Scientist: The target is an Alba-like domain-containing DNA/RNA-binding protein from Paramecium, possibly just one domain of it: MDQKKKNPIDPKDKVFQLRGSAKPRTSYFVSKIFLKKFDEVEIHALGDAISGAVRCAETLQRQGLATIQKIETLTQQLENRQKVKIIVSLKVTPDGKRRINEEIKQ

The starting binder is an antibody Fv: VH: QVQLVQSGAEVKKPGASVKVSCKASGYTFTKYYIHWVRQAPGQGLEWMGYISAKSGKTNYHQNFKDRVTMTRDTSISTAYMELSRLRSDDTAVYYCARQLQHQNVNLPFDPWGQGTTVTVSS VL: DIVMSQSPSSLSASVGDRVTITCKSSQSLDDSFENLASLAWYQQKPGKSPKLLIYWGRAEASGVPDRFSGSGSGTDFTLTISSLQPEDFATYYCQQSSKGTTFGQGTKLEIK

Structure prediction before any mutation:
């Protein structure tokens, strides 16, 4: 295995997956940290967490912090049941990057 | 640049008290907790408690609850830790550390102060 | 209190080696997210304050070299240094922040 890496960030690093118990403000806050760190965020949610992911993504876009790039849905097989999954990809706006950096000094 | 600058080293006798200051700069002081962590010579890190810079509310580890007082002064962005009834085993380096205050996300300590050496000896 | 157990307590290694340090908690550190844990890793050199390396079990702090990575979830966590450099010889601590704060006992990494 070649250990000489100068690669970009692993795509999985910009991903977080909500639980249904996640509060809206928490998801919004985590998204801003990811947007600052990676310029992008990919939000995953299953079942009852889906509405939280949609609300978080819509709030980020409405506030002008990020633009929704892609919304994907799929059915995921889990043990003896299937759950619907959403994947929302967002990219920070130039104004959003500046505003997030000012809000989160450091 | 974000900094926590602590007061200087202290030499104390058993039974005395010590008050260490931690002055914050470069960020909005009231958005953060200030934690206090100590480290005896050759030993690991021991968490003592925290204070909310915003509300002044404290949370002390059980081992220090009856001897520690944490305060802050928002007008000068400074947190304080006072430890009373000092014993020789309180000899340690005392650190302050910043944690962004958030209801539902647990964030790390960043940055740390430079440390304050407190020596308790007869 | 949540107990944090680090392994090993000390370790000797050479420049260029891949090093793995583990941390085990007495309770799960997963909170509102499936893949973000209330666990951090710190590096401390003699006479210096701790420096943040990793938070949420896997997120690299600003300015941390790419050779440092964190992984794990639930109760089992790993800090990996992919190719040791001379400046990496230090003591490493894990920290839980799910319920209060507890540090692991530390892992001293020494030059072989």
């Amino acid at each position: 295995m070649d250990q000489k890496k100068k690669n970009p960030i692993d795509p999985k690093d910009k991903v977080f997956q909500l639980r249904g118990s996640a509060k809206p403000r928490t998801s919004y806050f985590v998204s801003k940290i990811f947007l600052k760190k990676f310029d992008e965020v990919e939000i995953h949610a299953l079942g009852d967490a889906i509405s939280g992911a949609v609300r978080c993504a819509e709030t980020l876009q409405r506030q002008g912090l990020a633009t929704i790039q892609k919304i994907e849905t799929l059915t995921q097989q889990l043990e003896n049941r299937q759950k619907v999954k959403i994947i929302v990809s967002l990219k920070v706006t130039p104004d959003g990057k500046r505003r997030i950096n000012e809000e989160i000094k450091q | 640049q974000v900094q926590l600058v602590q007061s200087g080293a202290e030499v104390k006798k058993p039974g005395a008290s010590v008050k260490v200051s931690c002055k914050a700069s470069g960020y909005t002081f009231t958005k953060y907790y200030i934690h206090w962590v100590r480290q005896a010579p050759g030993q690991g890190l021991e968490w003592m408690g925290y204070i909310s810079a915003k509300s002044g509310k404290t949370n002390y580890h059980q081992n220090f609850k009856d001897r520690v007082t944490m305060t802050r002064d928002t007008s000068i962005s400074t947190a304080y830790m006072e430890l009373s009834r000092l014993r020789s085993d309180d000899t340690a380096v005392y650190y302050c550390a910043r944690q962004l205050q958030h209801q539902n996300v647990n964030l790390p300590f960043d940055p740390w102060g430079q440390g304050t050496t407190v020596t308790v000896s007869s | 209190d949540i107990v944090m157990s680090q392994s090993p307590s000390s370790l000797s290694a050479s420049v260029g080696d891949r090093v793995t340090i583990t941390c085990k908690s007495s309770q799960s550190l997963d909170d509102s997210f499936e893949n973000l844990a209330s666990l951090a890793w710190y590096q401390q050199k003699p006479g210096k304050s701790p420096k943040l390396l990793i938070y949420w079990g896997r997120a690299e702090a600003s300015g941390v070299p790419d050779r440092f990575s964190g992984s794990g979830s639930g109760t089992d966590f790993t800090l990996t240094i992919s190719s040791l450099q001379p400046e990496d010889f230090a003591t490493y601590y894990c920290q839980q922040s799910s319920k209060g704060t507890t540090f692991g006992q530390g892992t001293k990494l020494e030059i072989k």

Where do they meet?

Colleague: Binder residues carry H: or L: for the heavy or light chain, numbered sequentially along each; target residues have no prefix. CDR-L1 hydrogen-bonds along the target backbone from V15 to R19. CDR-L1, CDR-L2 and CDR-H3 together cover a hydrophobic patch formed by F16 on a strand and F29, V30, I33 and F34 on a helix. All structures and effects on binding here are computed, not measured.

Scientist: Is H:Q103D+L:A59L likely to make the binder stickier?

Colleague: Yes, likely much stickier, and this mutant becomes the baseline. Neither original residue has a steady target contact. Now H:D103 in CDR-H3 forms a salt bridge with R25, and L:L59 in CDR-L2 reaches F34 and K37, extending the hydrophobic coverage. Either or both could explain the gain.

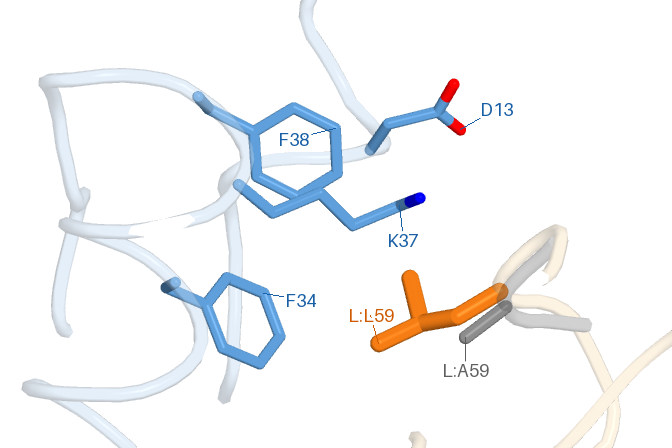
L:A59L near F34 and K37, with the old side chain gray, the new one orange and target residues blue. These views use one predicted model apiece and draw its polar contacts as dashes; some don't hold up in repeat predictions, and the text doesn't count them.

Scientist: Would H:N104L+L:S32R make the binder better?

Colleague: Probably not; it looks worse. H:L104 keeps the asparagine's contact with K23 and adds T26, while L:R32, like serine, bonds to the R19 backbone and rests against A22. These contacts don't explain the decline.

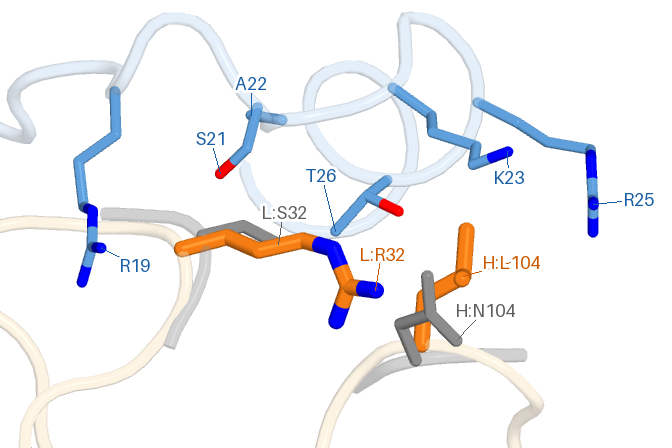
H:N104L+L:S32R with R19, A22, K23 and T26.

Scientist: Is H:L100V+L:L36D likely to strengthen binding?

Colleague: No, it probably weakens it greatly. In the baseline, H:L100 lies against F29, and L:L36 against F16 and F34. The mutant cannot be placed reliably on the target, so its contacts are unknown, but burying a charge beside two phenylalanines is a plausible cause.

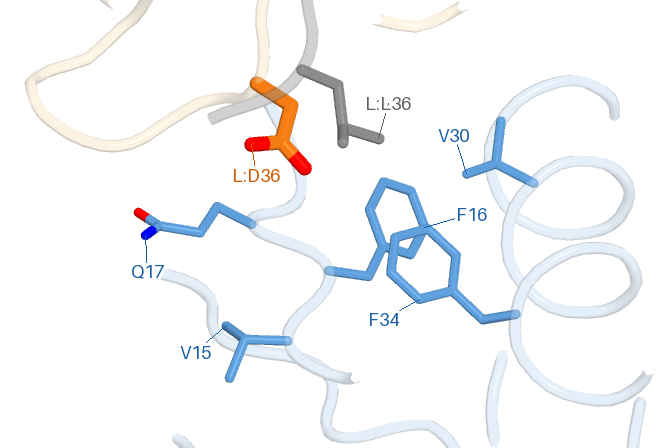
L:L36D near F16, V30 and F34.

Scientist: Is H:K31L+H:Y32E predicted to be the better binder?

Colleague: No, predicted comparable, so the baseline stays. In CDR-H1, leucine gives up the lysine's hydrogen bond to the E103 backbone, and neither residue at H:32 holds a steady contact. H:L100 also leaves F29. Both lost contacts seem dispensable.

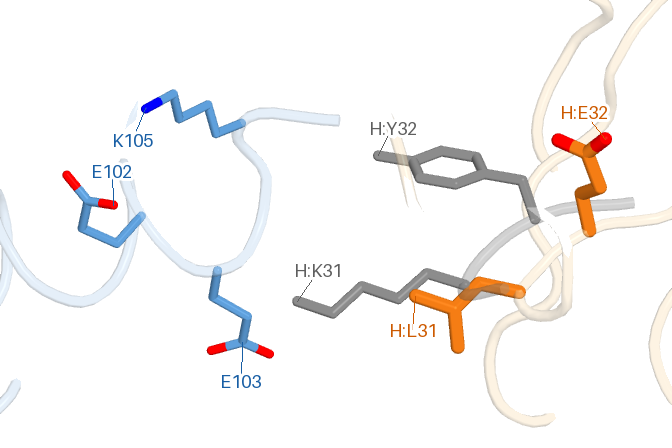
H:K31L+H:Y32E with E102, E103 and K105.

Scientist: Is L:Y55D+L:W56Y likely to make it stickier?

Colleague: No, likely less sticky. L:W56 in CDR-L2 covers V30, I33 and F34, whereas tyrosine only grazes the first two. The neighboring framework residue L:55 loses its faint touch on I33. Thinner coverage of the helix probably outweighs new contacts elsewhere.

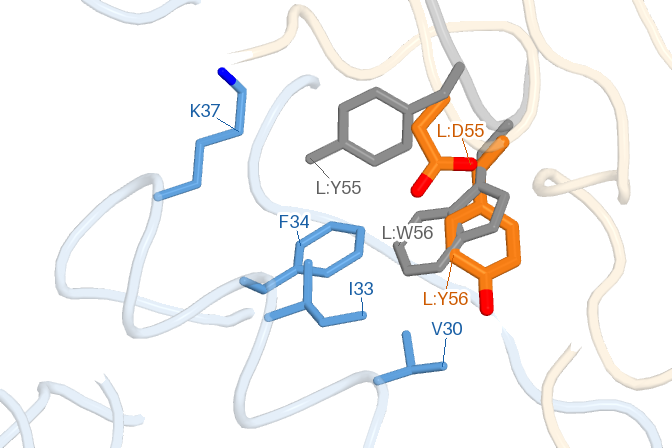
L:Y55D+L:W56Y beside V30, I33 and F34.

Scientist: Would H:K31R+L:L59I improve the binder?

Colleague: Probably not; it looks unchanged and isn't kept. Isoleucine meets F34 and K37 as leucine does, while H:R31 only brushes E103. The H:D103 salt bridge to R25 disappears, which suggests it isn't essential.

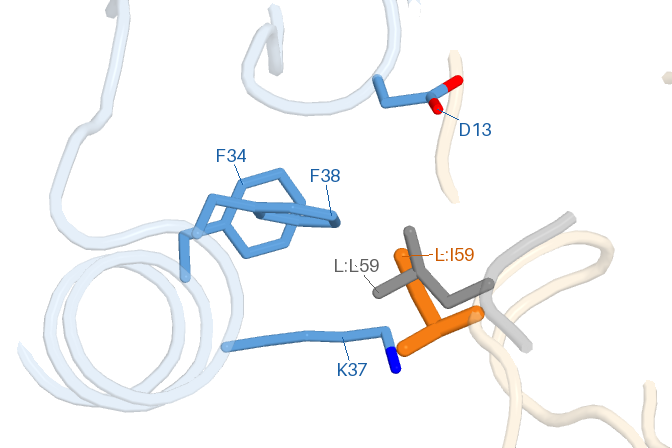
L:L59I beside F34 and K37.

Scientist: Is H:R98K+L:D30S likely to strengthen binding?

Colleague: No, it probably weakens it. Neither residue at H:98 steadily contacts the target, but neutral serine cannot keep the salt bridge from L:D30 to R19. That may be the cost, along with some lost packing against the helix.

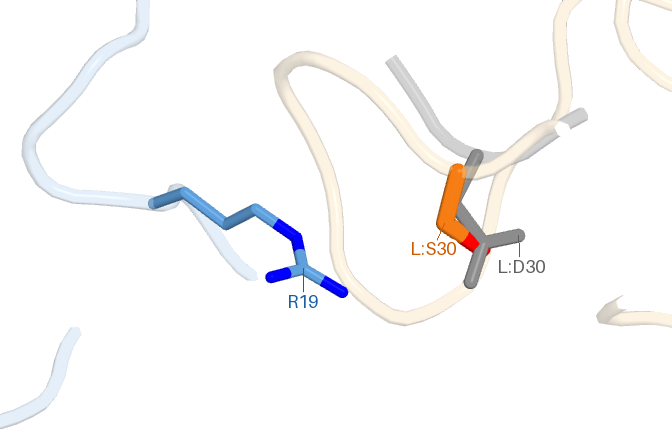
L:D30S beside R19.

Scientist: Is H:L100D+L:D31N predicted to bind better?

Colleague: Yes, predicted better, and it becomes the baseline. L:D31 only skims R19 and S21, whereas L:N31 hydrogen-bonds to R19 through its own backbone. H:D100 largely gives up the leucine's contact with F29, but H:V2 and H:R98 now engage K105. The benefit may come from how the loops settle.

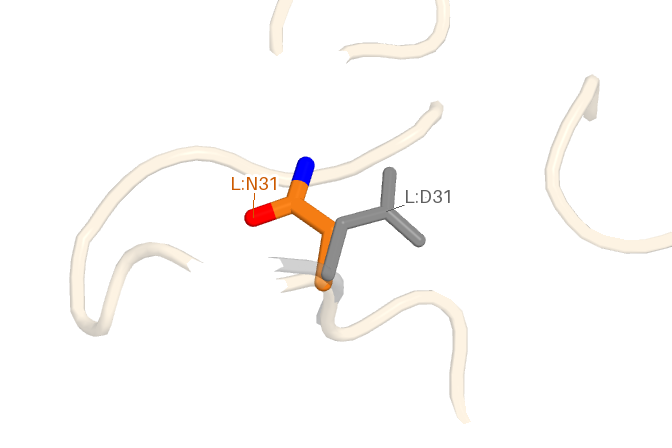
L:D31N, with no target residue near enough to be drawn.

Scientist: Is L:S32I+L:N35G likely to make it stickier?

Colleague: No, likely far less sticky. L:N35 bonds to the backbone of V15 and Q17 and leans on F16; glycine has no side chain to do either. L:I32 loses the serine's backbone bond to R19, and the L:D30 salt bridge goes too. CDR-L1 appears to lose much of its hold.

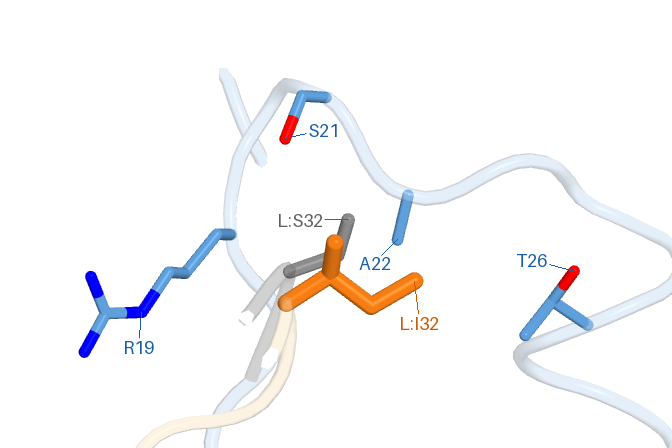
L:S32I near R19, A22 and T26.

Scientist: Would L:N31W+L:S32N make the binder better?

Colleague: Probably not; it looks worse. Both positions retain their backbone bonds to R19, and L:N32 even adds a hydrogen bond to S21. The contacts offer no explanation, though larger side chains might strain this loop.

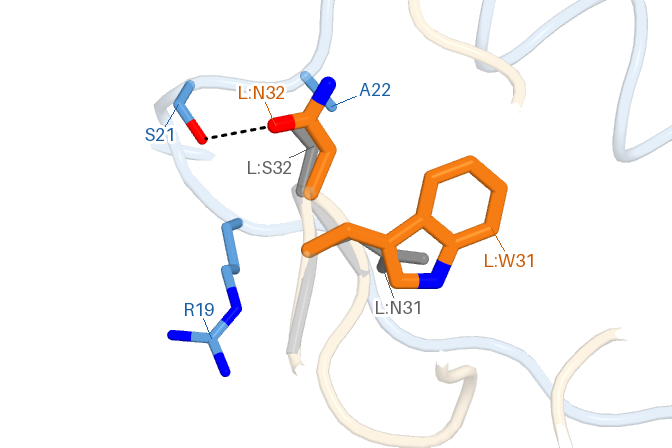
L:N31W+L:S32N with R19, S21 and A22.

Scientist: Is L:L36F+L:R58K likely to strengthen binding?

Colleague: No, it probably weakens it sharply. L:F36 keeps the leucine's contact with F34 and adds F16, but L:K58 loses the arginine's bonds to the backbone of D13 and V15. Lysine may be unable to replace arginine's broad set of hydrogen-bond donors, or the new ring may crowd the site.

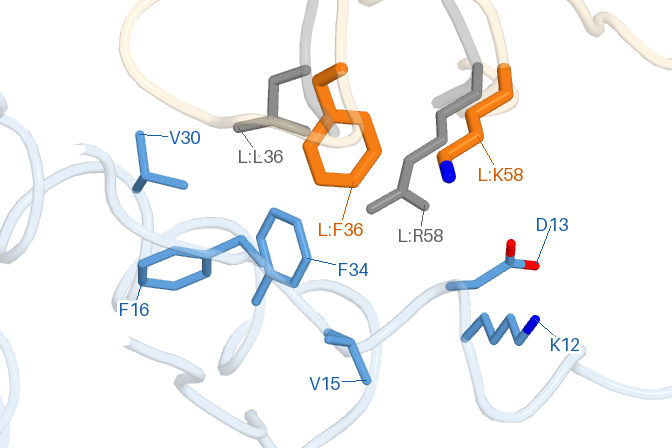
L:L36F+L:R58K among D13, V15, F16 and F34.

Scientist: Is L:S32N+L:F33L predicted to be the better binder?

Colleague: No, predicted far worse. L:F33 nestles among F16, L18, A22, T26, S27 and V30, while leucine reaches only F16, L18 and V30, probably underfilling the pocket. L:N32 also trades the backbone bond to R19 for a bond to S21, and L:E34 loses its salt bridge.

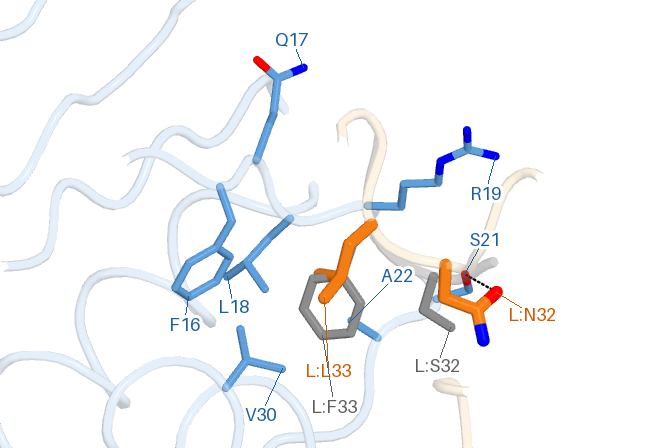
L:S32N+L:F33L with F16, L18, R19, S21 and V30.

Scientist: Is L:L36Y+L:S62E likely to make it stickier?

Colleague: No, likely much less sticky. Tyrosine keeps F34 and adds F16 and bonds to the D13 and V15 backbone, while L:62 loses only a glancing contact with Q106. However, L:S32 loses its bond to R19, and heavy-chain contacts move from K105 to Q106. Fitting the ring may displace the binder.

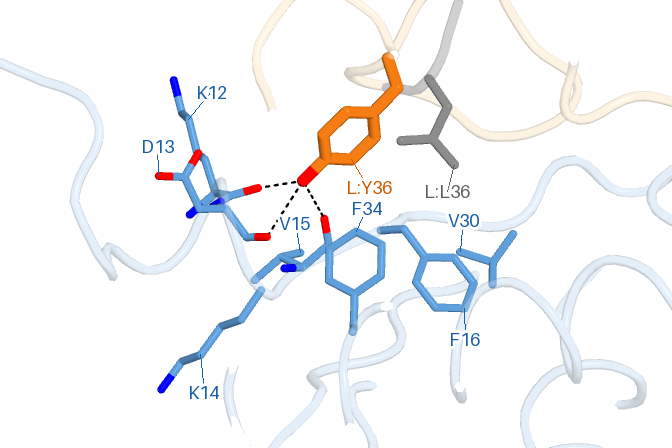
L:L36Y among D13, V15, F16 and F34.

Scientist: Would H:H102M+H:V105N improve the binder?

Colleague: Probably not; it looks far worse. In CDR-H3, H:102 moves from F29 to R25 and T26, while H:105 stays on T26 but turns polar. Despite a new salt bridge from H:D100 to R25, the rearrangement seems costly: contacts with K105 and the L:N35 bond to Q17 are lost.

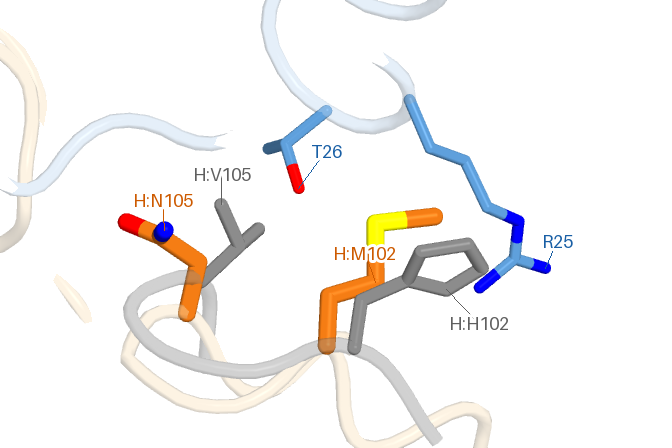
H:H102M+H:V105N near R25 and T26, with the old binder laid onto the new pose.

Scientist: Is H:G26E+L:E34D likely to strengthen binding?

Colleague: No, it probably weakens it. H:26 in CDR-H1 loses a faint contact with K105. L:D34 preserves the glutamate's backbone bond to Q17 and salt bridge to R19, and adds another bond to Q17. The cost may be indirect, since L:N31 loses its bond to R19 and L:L59 leaves K37.

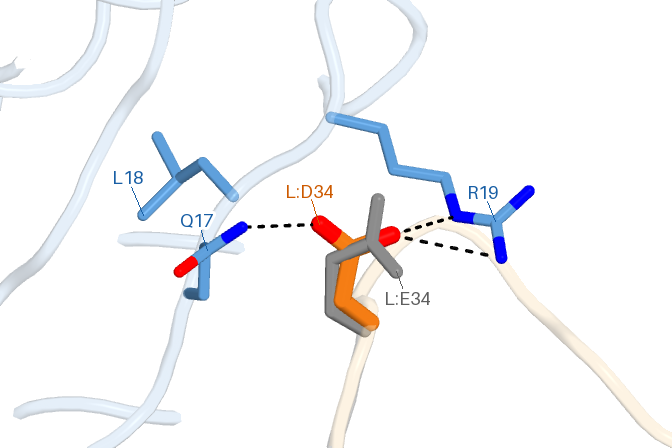
L:E34D beside Q17, L18 and R19.

Scientist: Is L:F33L+L:E34D predicted to bind better?

Colleague: No, predicted far worse. Aspartate again holds Q17 and R19, while leucine again misses A22, T26 and S27. Both mutants containing L:F33L fall steeply, which points to the missing ring, although neither isolates it.

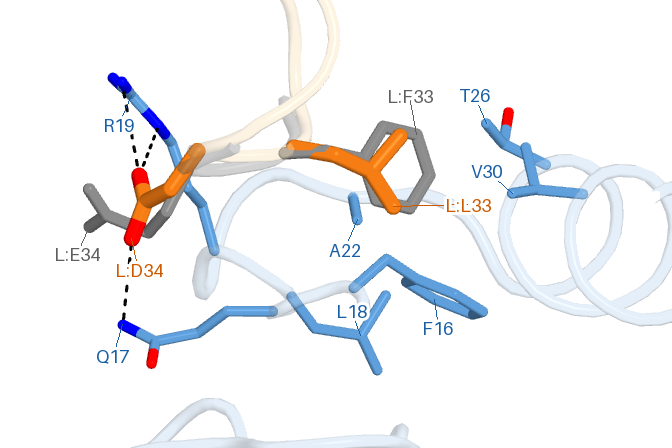
L:F33L+L:E34D with F16, Q17, R19, A22 and T26.

Scientist: Is L:N35M+L:L59V likely to make it stickier?

Colleague: No, likely far less sticky. Methionine lacks the amide that bonds to the V15 and Q17 backbone, and merely grazes V15. Valine, shorter than leucine, loses K37 and hardly reaches F34. Both losses plausibly matter.

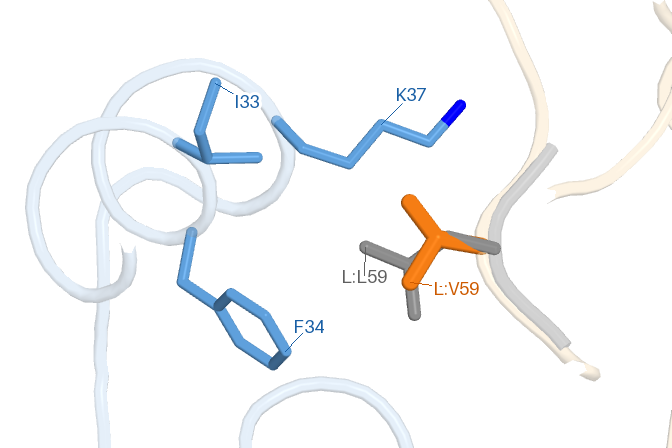
L:L59V near I33, F34 and K37.

Scientist: Would L:N31T+L:E60R make the binder better?

Colleague: Probably, yes, and it becomes the baseline. Both positions keep their backbone hydrogen bonds, L:31 to R19 and L:60 to K37, so the new side chains offer no direct explanation. Added packing elsewhere may help: H:L107 on Q106, L:S32 on S21 and L:L36 on V30. L:R58 does lose its bond to V15.

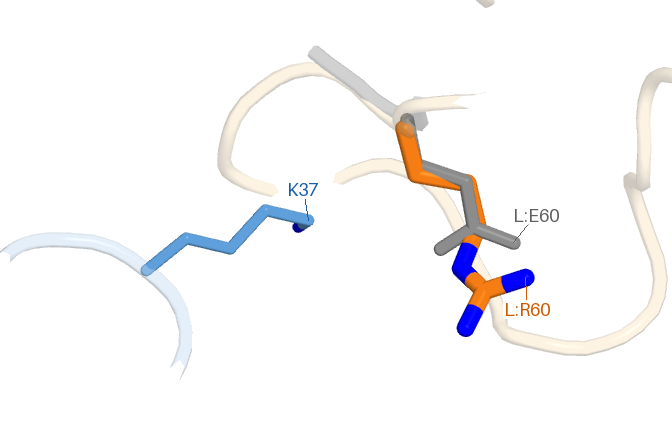
L:E60R beside K37.

Scientist: Which design comes out best overall?

Colleague: That one, predicted to bind far better than the start. It carries H:L100D+H:Q103D+L:D31T+L:A59L+L:E60R, and its modelled interface is confident. Its sequence is: VH: QVQLVQSGAEVKKPGASVKVSCKASGYTFTKYYIHWVRQAPGQGLEWMGYISAKSGKTNYHQNFKDRVTMTRDTSISTAYMELSRLRSDDTAVYYCARQDQHDNVNLPFDPWGQGTTVTVSS VL: DIVMSQSPSSLSASVGDRVTITCKSSQSLDTSFENLASLAWYQQKPGKSPKLLIYWGRLRASGVPDRFSGSGSGTDFTLTISSLQPEDFATYYCQQSSKGTTFGQGTKLEIK

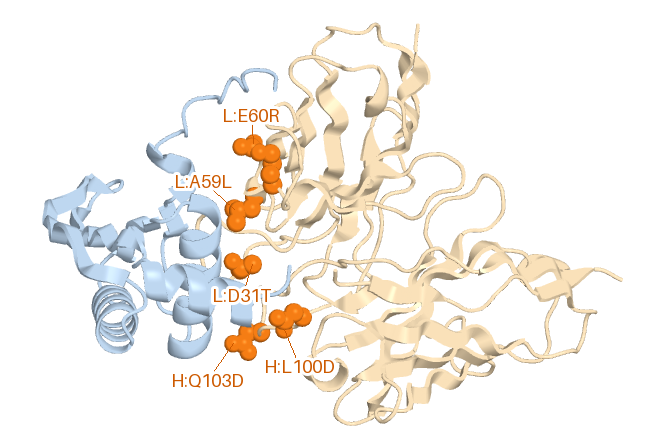
The final complex, with the target pale blue, the binder pale orange and side chains that differ from the start as orange spheres.

Scientist: So what does this target want from a binder?

Colleague: The mutations come in pairs, so preferences at single positions are inferences. The predictions favor a CDR-L1 fitted closely along V15 to R19, with phenylalanine at L:33 filling the pocket between strand and helix, and asparagine at L:35 bonding to the backbone. Around them belong a small serine at L:32 and acids facing R19, aspartate at L:30 and glutamate at L:34. Arginine at L:58 holds the backbone near D13.

On the hydrophobic helix face, they favor tryptophan at L:56, leucine at L:36, and leucine or isoleucine at L:59, with H:H102 and H:V105 retained against F29 and T26. Threonine at L:31 and arginine at L:60 do well together, while H:31 seems tolerant.

They disfavor shrinking L:33, L:56 or L:59, enlarging L:32, removing the amide at L:35, and putting an acid or aromatic ring at L:36. Extra local contacts are not expected to help when they loosen CDR-L1's hold on the target backbone.